Designing an antibody against a Corynebacterium deacylase

The starting design is an antibody Fv, with a heavy chain (HC) and a light chain (LC), set against Cys-tRNA(Pro)/Cys-tRNA(Cys) deacylase from Corynebacterium. All structures and binding effects here come from calculation rather than experiment.

Target: MKKIPKTNAMRKLDKLKLDYSTSSYDAKDGVDALHVANSLGVPSKKIFKTIVLEGPHKQHFVAVLSADHELALKKVAAHFGVKNVQLFPWRELKALTGYIRGGCSPIGMKRQFPTVIDDVAKNQDTIYVSAGEIGTQIVLAPETLAHAVSADFAEIRRKKSP

Starting design: VH: EVQLVESGGGLVQPDGSLRLSCAVSGYSLSNYSKWNWIRQAPGKGLEWVASVDNNGRTTYNPSVKGRITISRDDSKNTFYLQMNSLRAEDTAVYYCARTNYSNGYRVLGVWGQGTLVTVSS VL: DIQLTQSPSSLSASVGDRVTITCRASQSLDIVFYNQLNWYQQKPGKAPKLLIYAASSLQSGVPSRFSGSGSGTDFTLTISSLQPEDFATYYCQQVSVFSVTFGQGTKVEIK

Computed backbone of the complex, before any changes:
Amino acid sequence: MKKIPKTNAMRKLDKLKLDYSTSSYDAKDGVDALHVANSLGVPSKKIFKTIVLEGPHKQHFVAVLSADHELALKKVAAHFGVKNVQLFPWRELKALTGYIRGGCSPIGMKRQFPTVIDDVAKNQDTIYVSAGEIGTQIVLAPETLAHAVSADFAEIRRKKSP
Amino acid sequence: EVQLVESGGGLVQPDGSLRLSCAVSGYSLSNYSKWNWIRQAPGKGLEWVASVDNNGRTTYNPSVKGRITISRDDSKNTFYLQMNSLRAEDTAVYYCARTNYSNGYRVLGVWGQGTLVTVSS
Amino acid sequence: DIQLTQSPSSLSASVGDRVTITCRASQSLDIVFYNQLNWYQQKPGKAPKLLIYAASSLQSGVPSRFSGSGSGTDFTLTISSLQPEDFATYYCQQVSVFSVTFGQGTKVEIK
């Protein structure tokens, strides 16, 4: 097996001496969460996307959410004790985080931002998040991710209509 | 507003057991953050004991793990500290406190008034 | 894991004095996420009260004579002009996902 080059996310996990593994997928047909799930042969509920948000006074926040759910912006704002948040523009993502769209890891950004993980993650023994480059996922326990990015778990997903 | 009220303190013999309660009003345990026990021995500083989050996950100060258990009862909106095999060094005022966020940062924003536990023969 | 050491352990000061208290972390708080170092005031027989969060942010309702600064391992609480109600014990505190740590405290007494 060829040695996978370490990303900033992997280096941070190594520095913290936290357990993880990696999994690679073919990005030719897309980088969206459903393609990633299908390419890796895992349930989409294990694939977690990283969403960068902007709050009052140019504050930034990170939400980690299962591919199966949509983000509830008001719940994120309530969690962090701010009045509101909005999606951060993808065109500015690299300048802020060091990552590009489709390769944004919650781990190892240029600066650390307050981070919250949707609490359904705790139903999984392991979850998948971007390793910080397209085509590579980090596989780790939800509690390990929470440690690595100093995040709590909270309900941040939108309710599904009956 | 959120209020925390401790109860269950008192005099206990060494090697005995005691259960402290923290009644929470103004918020539901199931909807929110982390709930903590912090103690302060006479004339000493503050020492964190244990925490439980809104999903029931517990964390402990290594110095107390194995003897002390934090738990919660959402139907009573109350969390507990079960202390077994009590020792003289466990004599302290025990506070309950809520971890919440202020502008994205964790704080211990709400505290109870404390309950005294005395371990003596 | 992280230990917090305050200096001094106690001090005597007069009303109107400028008071500075330091808190040193055994390792950089930058590694854990962002400088989540808080300051609390405790008066005898009372629960602690939050003064400063995130090293330098003033809690609502706290007088502006209180300020905090620092990053990494070295943090400072300053009272610019000590008032009679400020004679108390002050604690720095770090919080993470897994633990809560307090400094040993600094008692500020009337001279």

Numbering runs sequentially along each chain. Antibody residues carry HC or LC, and unprefixed residues are the target's. CDR-H3 reaches helix residues H79 and F80 and the loop holding S150 and D152. CDR-H2 meets K122 and E143, CDR-L1 rests on F113, P114 and S150, and CDR-L3 lies against H147 and S150. Each candidate is made from, and compared with, the best design so far, called the parent.

Candidate 1. Problem: HC N55 in CDR-H2 rests against K122. In CDR-L1, LC I31 has no steady contact, while LC F33 covers F113, P114 and S150. Is predicted binding preserved with HC N55K, LC I31L and LC F33G?

Solution: Preserved and greatly improved, so this becomes the parent. HC K55 forms a salt bridge with D119, LC L31 grazes K12 and K15, and LC G33 brushes Q112 and S150. HC Y32 gains a hydrogen bond to the E155 backbone, while HC N103 loses its backbone bond to F80. The charge pair and a more flexible CDR-L1 may both help, but their effects cannot be separated here.

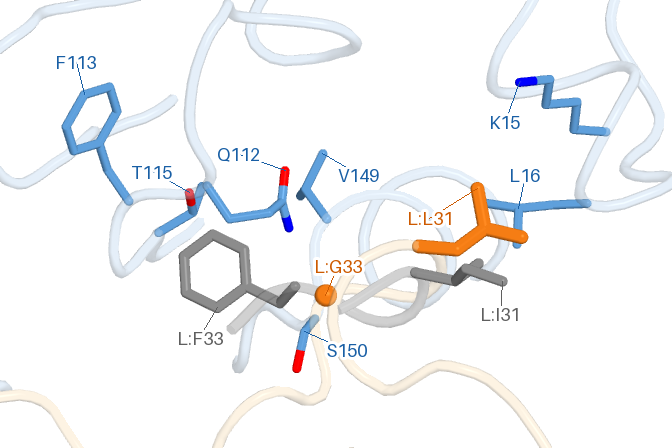
LC F33G and LC I31L near K15, Q112, F113 and S150, with old side chains gray, new ones orange and target residues blue. Dashes in these pictures mark polar contacts in a single prediction; the description keeps to bonds found in a majority of the models.

Candidate 2. Problem: HC R57 pairs with E143, close to the like-charged K122. HC R106 in CDR-H3 hydrogen-bonds to the side chain and backbone of S150 and pairs with D152. LC G33 skims Q112 and S150. Do HC R57K, HC R106F and LC G33H make this binder stickier?

Solution: No, it is predicted to be far less sticky, and no reliable pose emerges. Phenylalanine cannot supply arginine's charge or hydrogen bonds, a plausible cause, though any of these replacements could contribute.

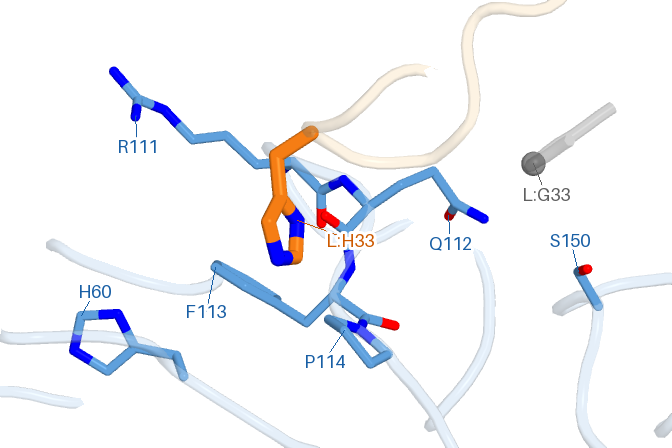
LC G33H overlaid on the parent's pose, near Q112, F113, P114 and S150.

Candidate 3. Problem: HC R57 holds E143, HC R106 holds S150 and D152, and the HC N103 backbone bonds to Q59 on a target strand. Do HC R57L, HC N103I and HC R106L strengthen, weaken or preserve binding?

Solution: They weaken it greatly, by this estimate, and the antibody's placement becomes uncertain. Hydrocarbon side chains probably leave the target's acidic groups without partners.

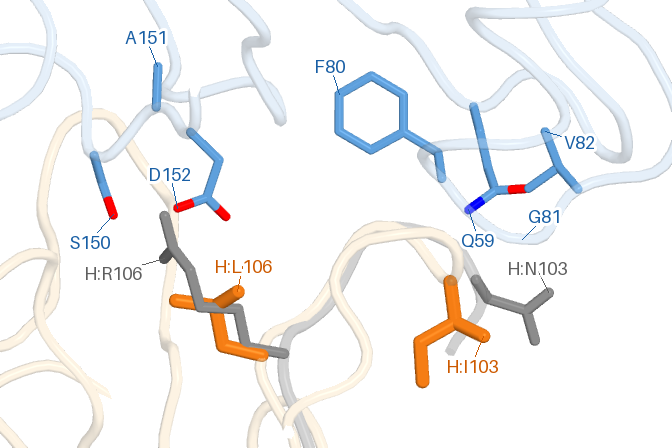
HC N103I and HC R106L overlaid on the parent's pose, near Q59, F80, S150 and D152.

Candidate 4. Problem: LC L31 lightly touches K12 and K15, and LC Y34 lies against S150. Is the LC L31I, LC Y34A variant better, worse or a tie?

Solution: Much worse, in the prediction. LC I31 only grazes K12, and LC A34 only Q112. The bond from HC Y32 to E155 disappears, as does a salt bridge from HC K34 to D152. The tyrosine ring may help seat the whole antibody, although it is not changed alone.

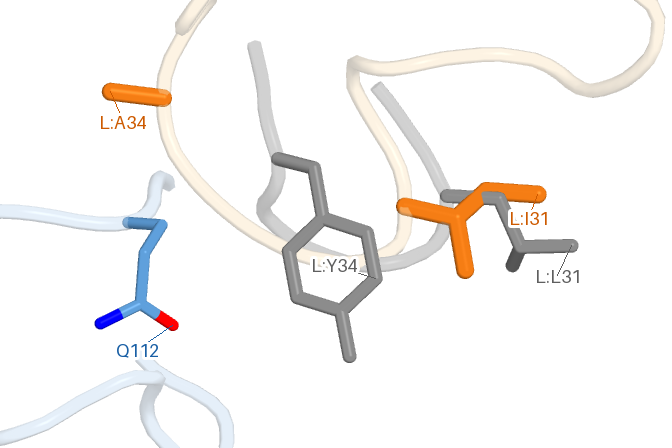
LC Y34A and LC L31I near Q112, with the parent overlaid on the new pose.

Candidate 5. Problem: HC Y32 in CDR-H1 contacts A78, H79 and A154 and bonds to the E155 backbone. HC Y101 in CDR-H3 lies on H79 and F80 and bonds to D152. LC G33 skims Q112 and S150. Is binding preserved with HC Y32F, HC Y101F and LC G33A?

Solution: No, predicted binding is sharply reduced, with no dependable pose. The rings remain but their hydroxyls are gone, suggesting that these hydrogen bonds matter. The added alanine methyl could also be responsible.

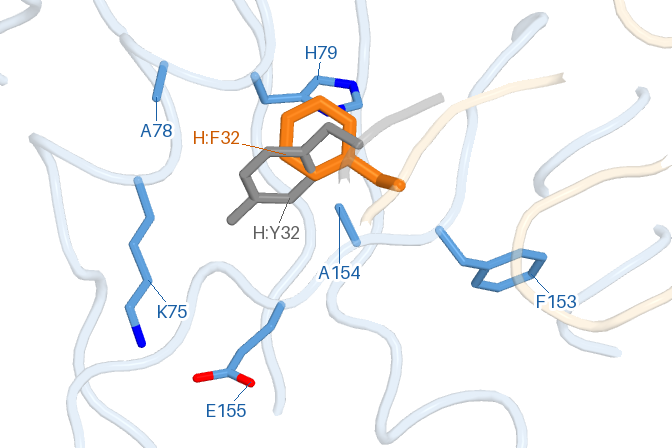
HC Y32F beside A78, H79, A154 and E155.

Candidate 6. Problem: HC R57 pairs with E143, while the backbones of HC N103 and HC G104 bond to Q59 and the F80 backbone, respectively. Do HC R57E, HC N103T and HC G104V make the binder stickier?

Solution: No, it is modelled as far less sticky and finds no clear position. Glutamate could repel E143, and the branched side chains could distort the tip of CDR-H3.

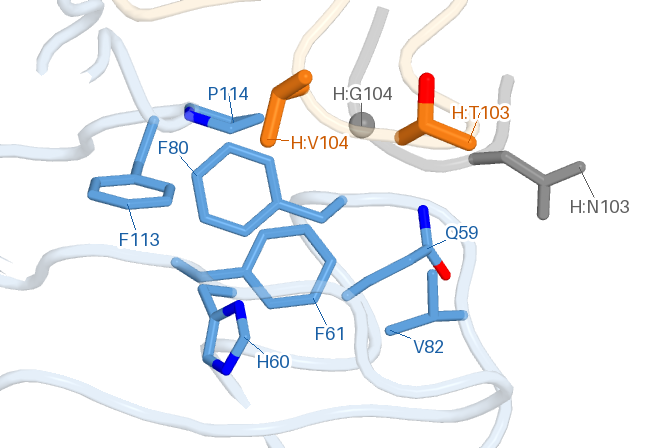
HC N103T and HC G104V overlaid on the parent's pose, near Q59, F61 and F80.

Candidate 7. Problem: LC G33 sits at the edge of Q112 and S150. What is your best estimate of the effect of LC G33N on binding?

Solution: It weakens it greatly, by this estimate. LC N33 just brushes S150, and LC Y34 gains packing and a hydrogen bond to the backbone at V149. These contacts do not explain the drop. Perhaps the loop favors a backbone shape that glycine adopts most easily.

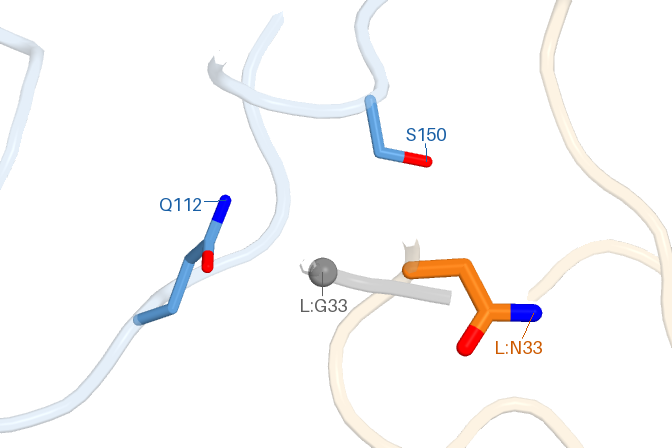
LC G33N beside Q112 and S150.

Candidate 8. Problem: HC R106 engages both S150 and D152. Would you tag HC R106H better, worse or tie?

Solution: Far worse, as computed, with no trustworthy pose. This lone replacement shows the position's importance. Histidine is shorter and mostly neutral, so it probably cannot bridge these residues, and neither would the phenylalanine or leucine tried earlier.

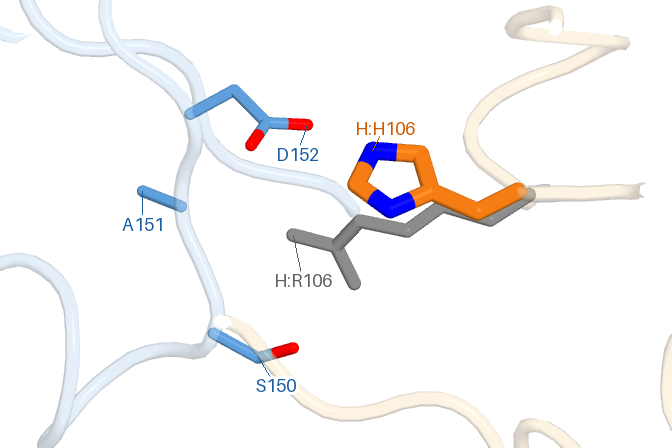
HC R106H overlaid on the parent's pose, near S150, A151 and D152.

Candidate 9. Problem: HC T59 in CDR-H2 makes no lasting contact with the target. Is binding preserved in the HC T59N variant?

Solution: No, predicted binding is reduced. HC N59 makes no lasting contact either, so any explanation is indirect. Threonine may support the local fold better.

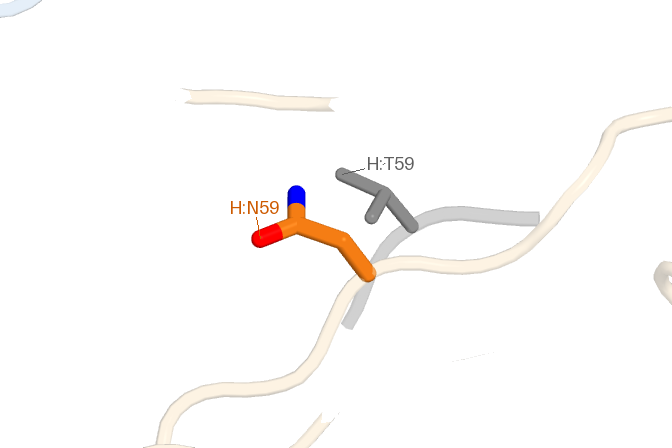
HC T59N, with no target residue close enough to draw.

Candidate 10. Problem: HC G104 makes a backbone-to-backbone hydrogen bond with F80. Does HC G104L make the binder stickier?

Solution: No, it is expected to be much less sticky, and the pose is unresolved. So close an approach probably leaves little room for a side chain, which also fits the valine tried earlier.

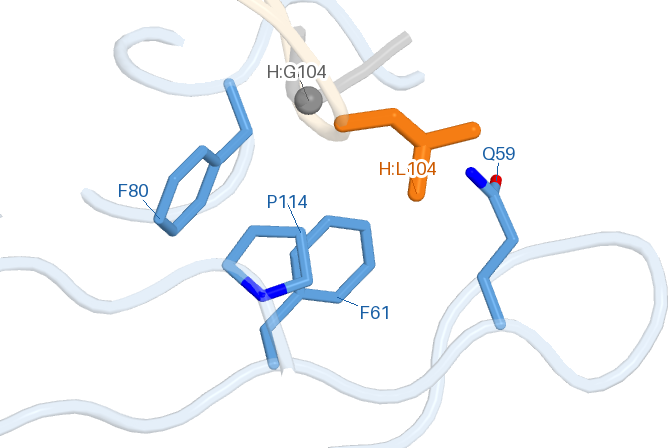
HC G104L overlaid on the parent's pose, near Q59, F61, F80 and P114.

Candidate 11. Problem: HC R57 pairs with E143, HC Y101 contacts H79, F80 and D152, and HC G104 bonds to F80. Do HC R57K, HC Y101F and HC G104L strengthen, weaken or preserve binding?

Solution: They weaken it greatly, by this estimate, leaving no convincing pose. HC G104L does that alone, so we learn little about the other replacements.

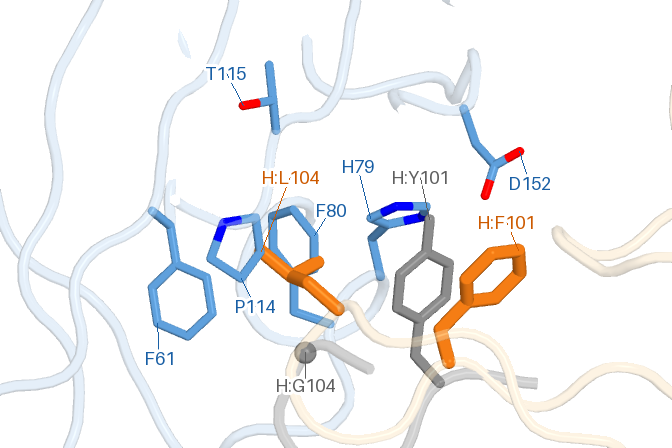
HC G104L and HC Y101F overlaid on the parent's pose, near H79, F80, P114 and D152.

Candidate 12. Problem: HC R106 holds S150 and D152, and LC F98 in CDR-L3 rests on helix residue H147. Is the HC R106H, LC F98N variant better, worse or a tie?

Solution: Far worse in the model, again without a settled pose. HC R106H is enough to account for this, leaving the effect of LC F98N unknown.

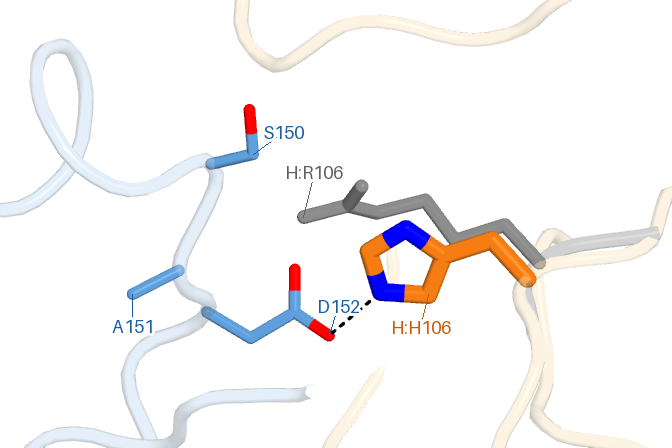
HC R106H beside S150, A151 and D152.

Candidate 13. Problem: HC Y101 lies on H79 and F80 and hydrogen-bonds to D152. LC V97 in CDR-L3 touches S150 and A151. Is binding preserved with HC Y101R and LC V97P?

Solution: Preserved and improved, by prediction, and both replacements enter the parent. HC R101 keeps the packing, hydrogen-bonds to H79 and forms a salt bridge with D152. LC P97 extends its contact to D152, and LC F98 gains A146, though HC N103 releases Q59. Arginine may suit the acidic neighbor and proline may stiffen its loop, but neither is tested alone.

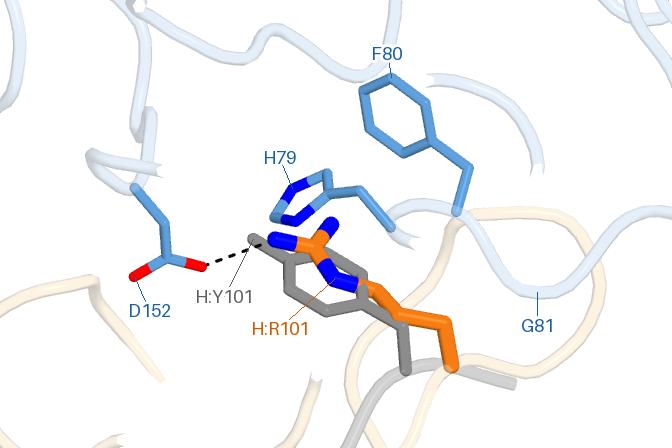
HC Y101R beside H79, F80 and D152.

Candidate 14. Problem: LC Q36 in CDR-L1 hydrogen-bonds to S150. Does LC Q36E make the binder stickier?

Solution: Yes, it is predicted to be stickier, and this becomes the parent. LC E36 only brushes S150, while HC Y105 comes to rest on P114. A subtle repositioning may outweigh the lost bond, but the contacts do not settle the reason.

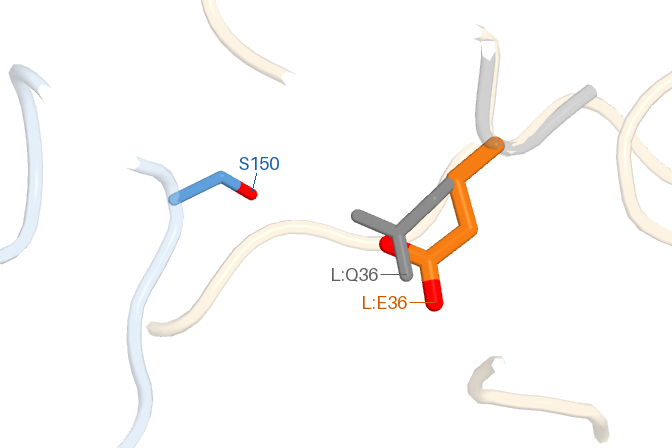
LC Q36E beside S150.

Candidate 15. Problem: LC V32 grazes L16, H147 and S150. LC Y34 now lies across Q112, F113, P114 and S150, bonding to the S150 backbone. Do LC V32F and LC Y34N strengthen, weaken or preserve binding?

Solution: They weaken it, by this estimate. LC F32 meets K12 and makes a backbone bond with Q112, while LC N34 keeps only Q112. LC L31 trades K15 and L16 for Q112 and V149, and LC E36 bonds to S150. These gains apparently cannot replace the tyrosine's broad coverage, consistent with candidate 4, although both involve a second replacement.

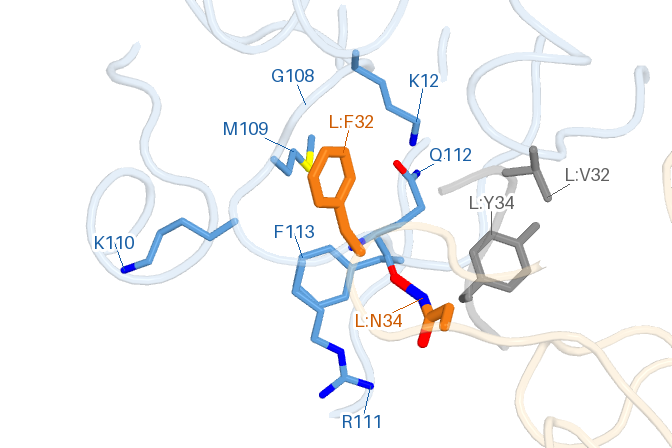
LC Y34N and LC V32F near K12, Q112 and F113.

The best design is candidate 14, which carries HC N55K and HC Y101R with LC I31L, LC F33G, LC Q36E and LC V97P. It is predicted to bind far better than the start, and its interface is modelled with confidence.

Final design: VH: EVQLVESGGGLVQPDGSLRLSCAVSGYSLSNYSKWNWIRQAPGKGLEWVASVDNKGRTTYNPSVKGRITISRDDSKNTFYLQMNSLRAEDTAVYYCARTNRSNGYRVLGVWGQGTLVTVSS VL: DIQLTQSPSSLSASVGDRVTITCRASQSLDLVGYNELNWYQQKPGKAPKLLIYAASSLQSGVPSRFSGSGSGTDFTLTISSLQPEDFATYYCQQVSPFSVTFGQGTKVEIK

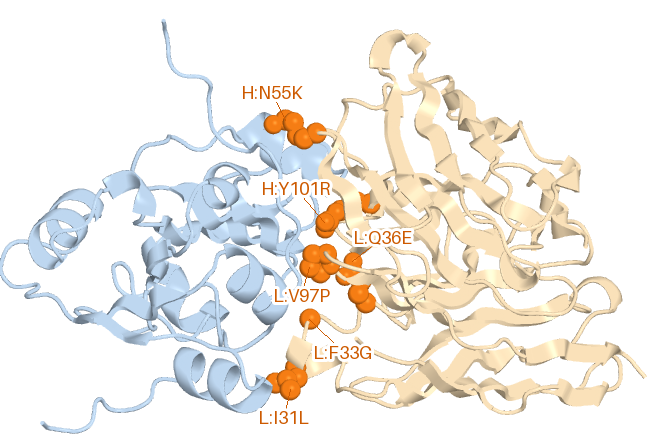
The final complex, with the target pale blue, the binder pale orange and side chains that differ from the start as orange spheres.

The predictions favor positive side chains facing this target's acidic residues. HC K34, HC R101 and HC R106 surround D152, with HC R106 also holding S150. HC K55 and HC R57 now share D119, and HC K55 reaches E155 despite nearby R157.

Around that core, the favored design uses broad rings: HC Y32 against the H79 helix, LC Y34 and HC Y105 at P114, and LC F98 at H147. LC L31 lies on K15 and L16, LC P97 fits against the S150 loop, and glutamate outdoes glutamine at LC 36.

The clearest advice from lone replacements is to keep arginine at HC 106, glycine at HC 104 and LC 33, and threonine at HC 59. Less certainly, the predictions argue against shrinking LC Y34 or removing polar groups at HC 32, HC 57 and HC 101.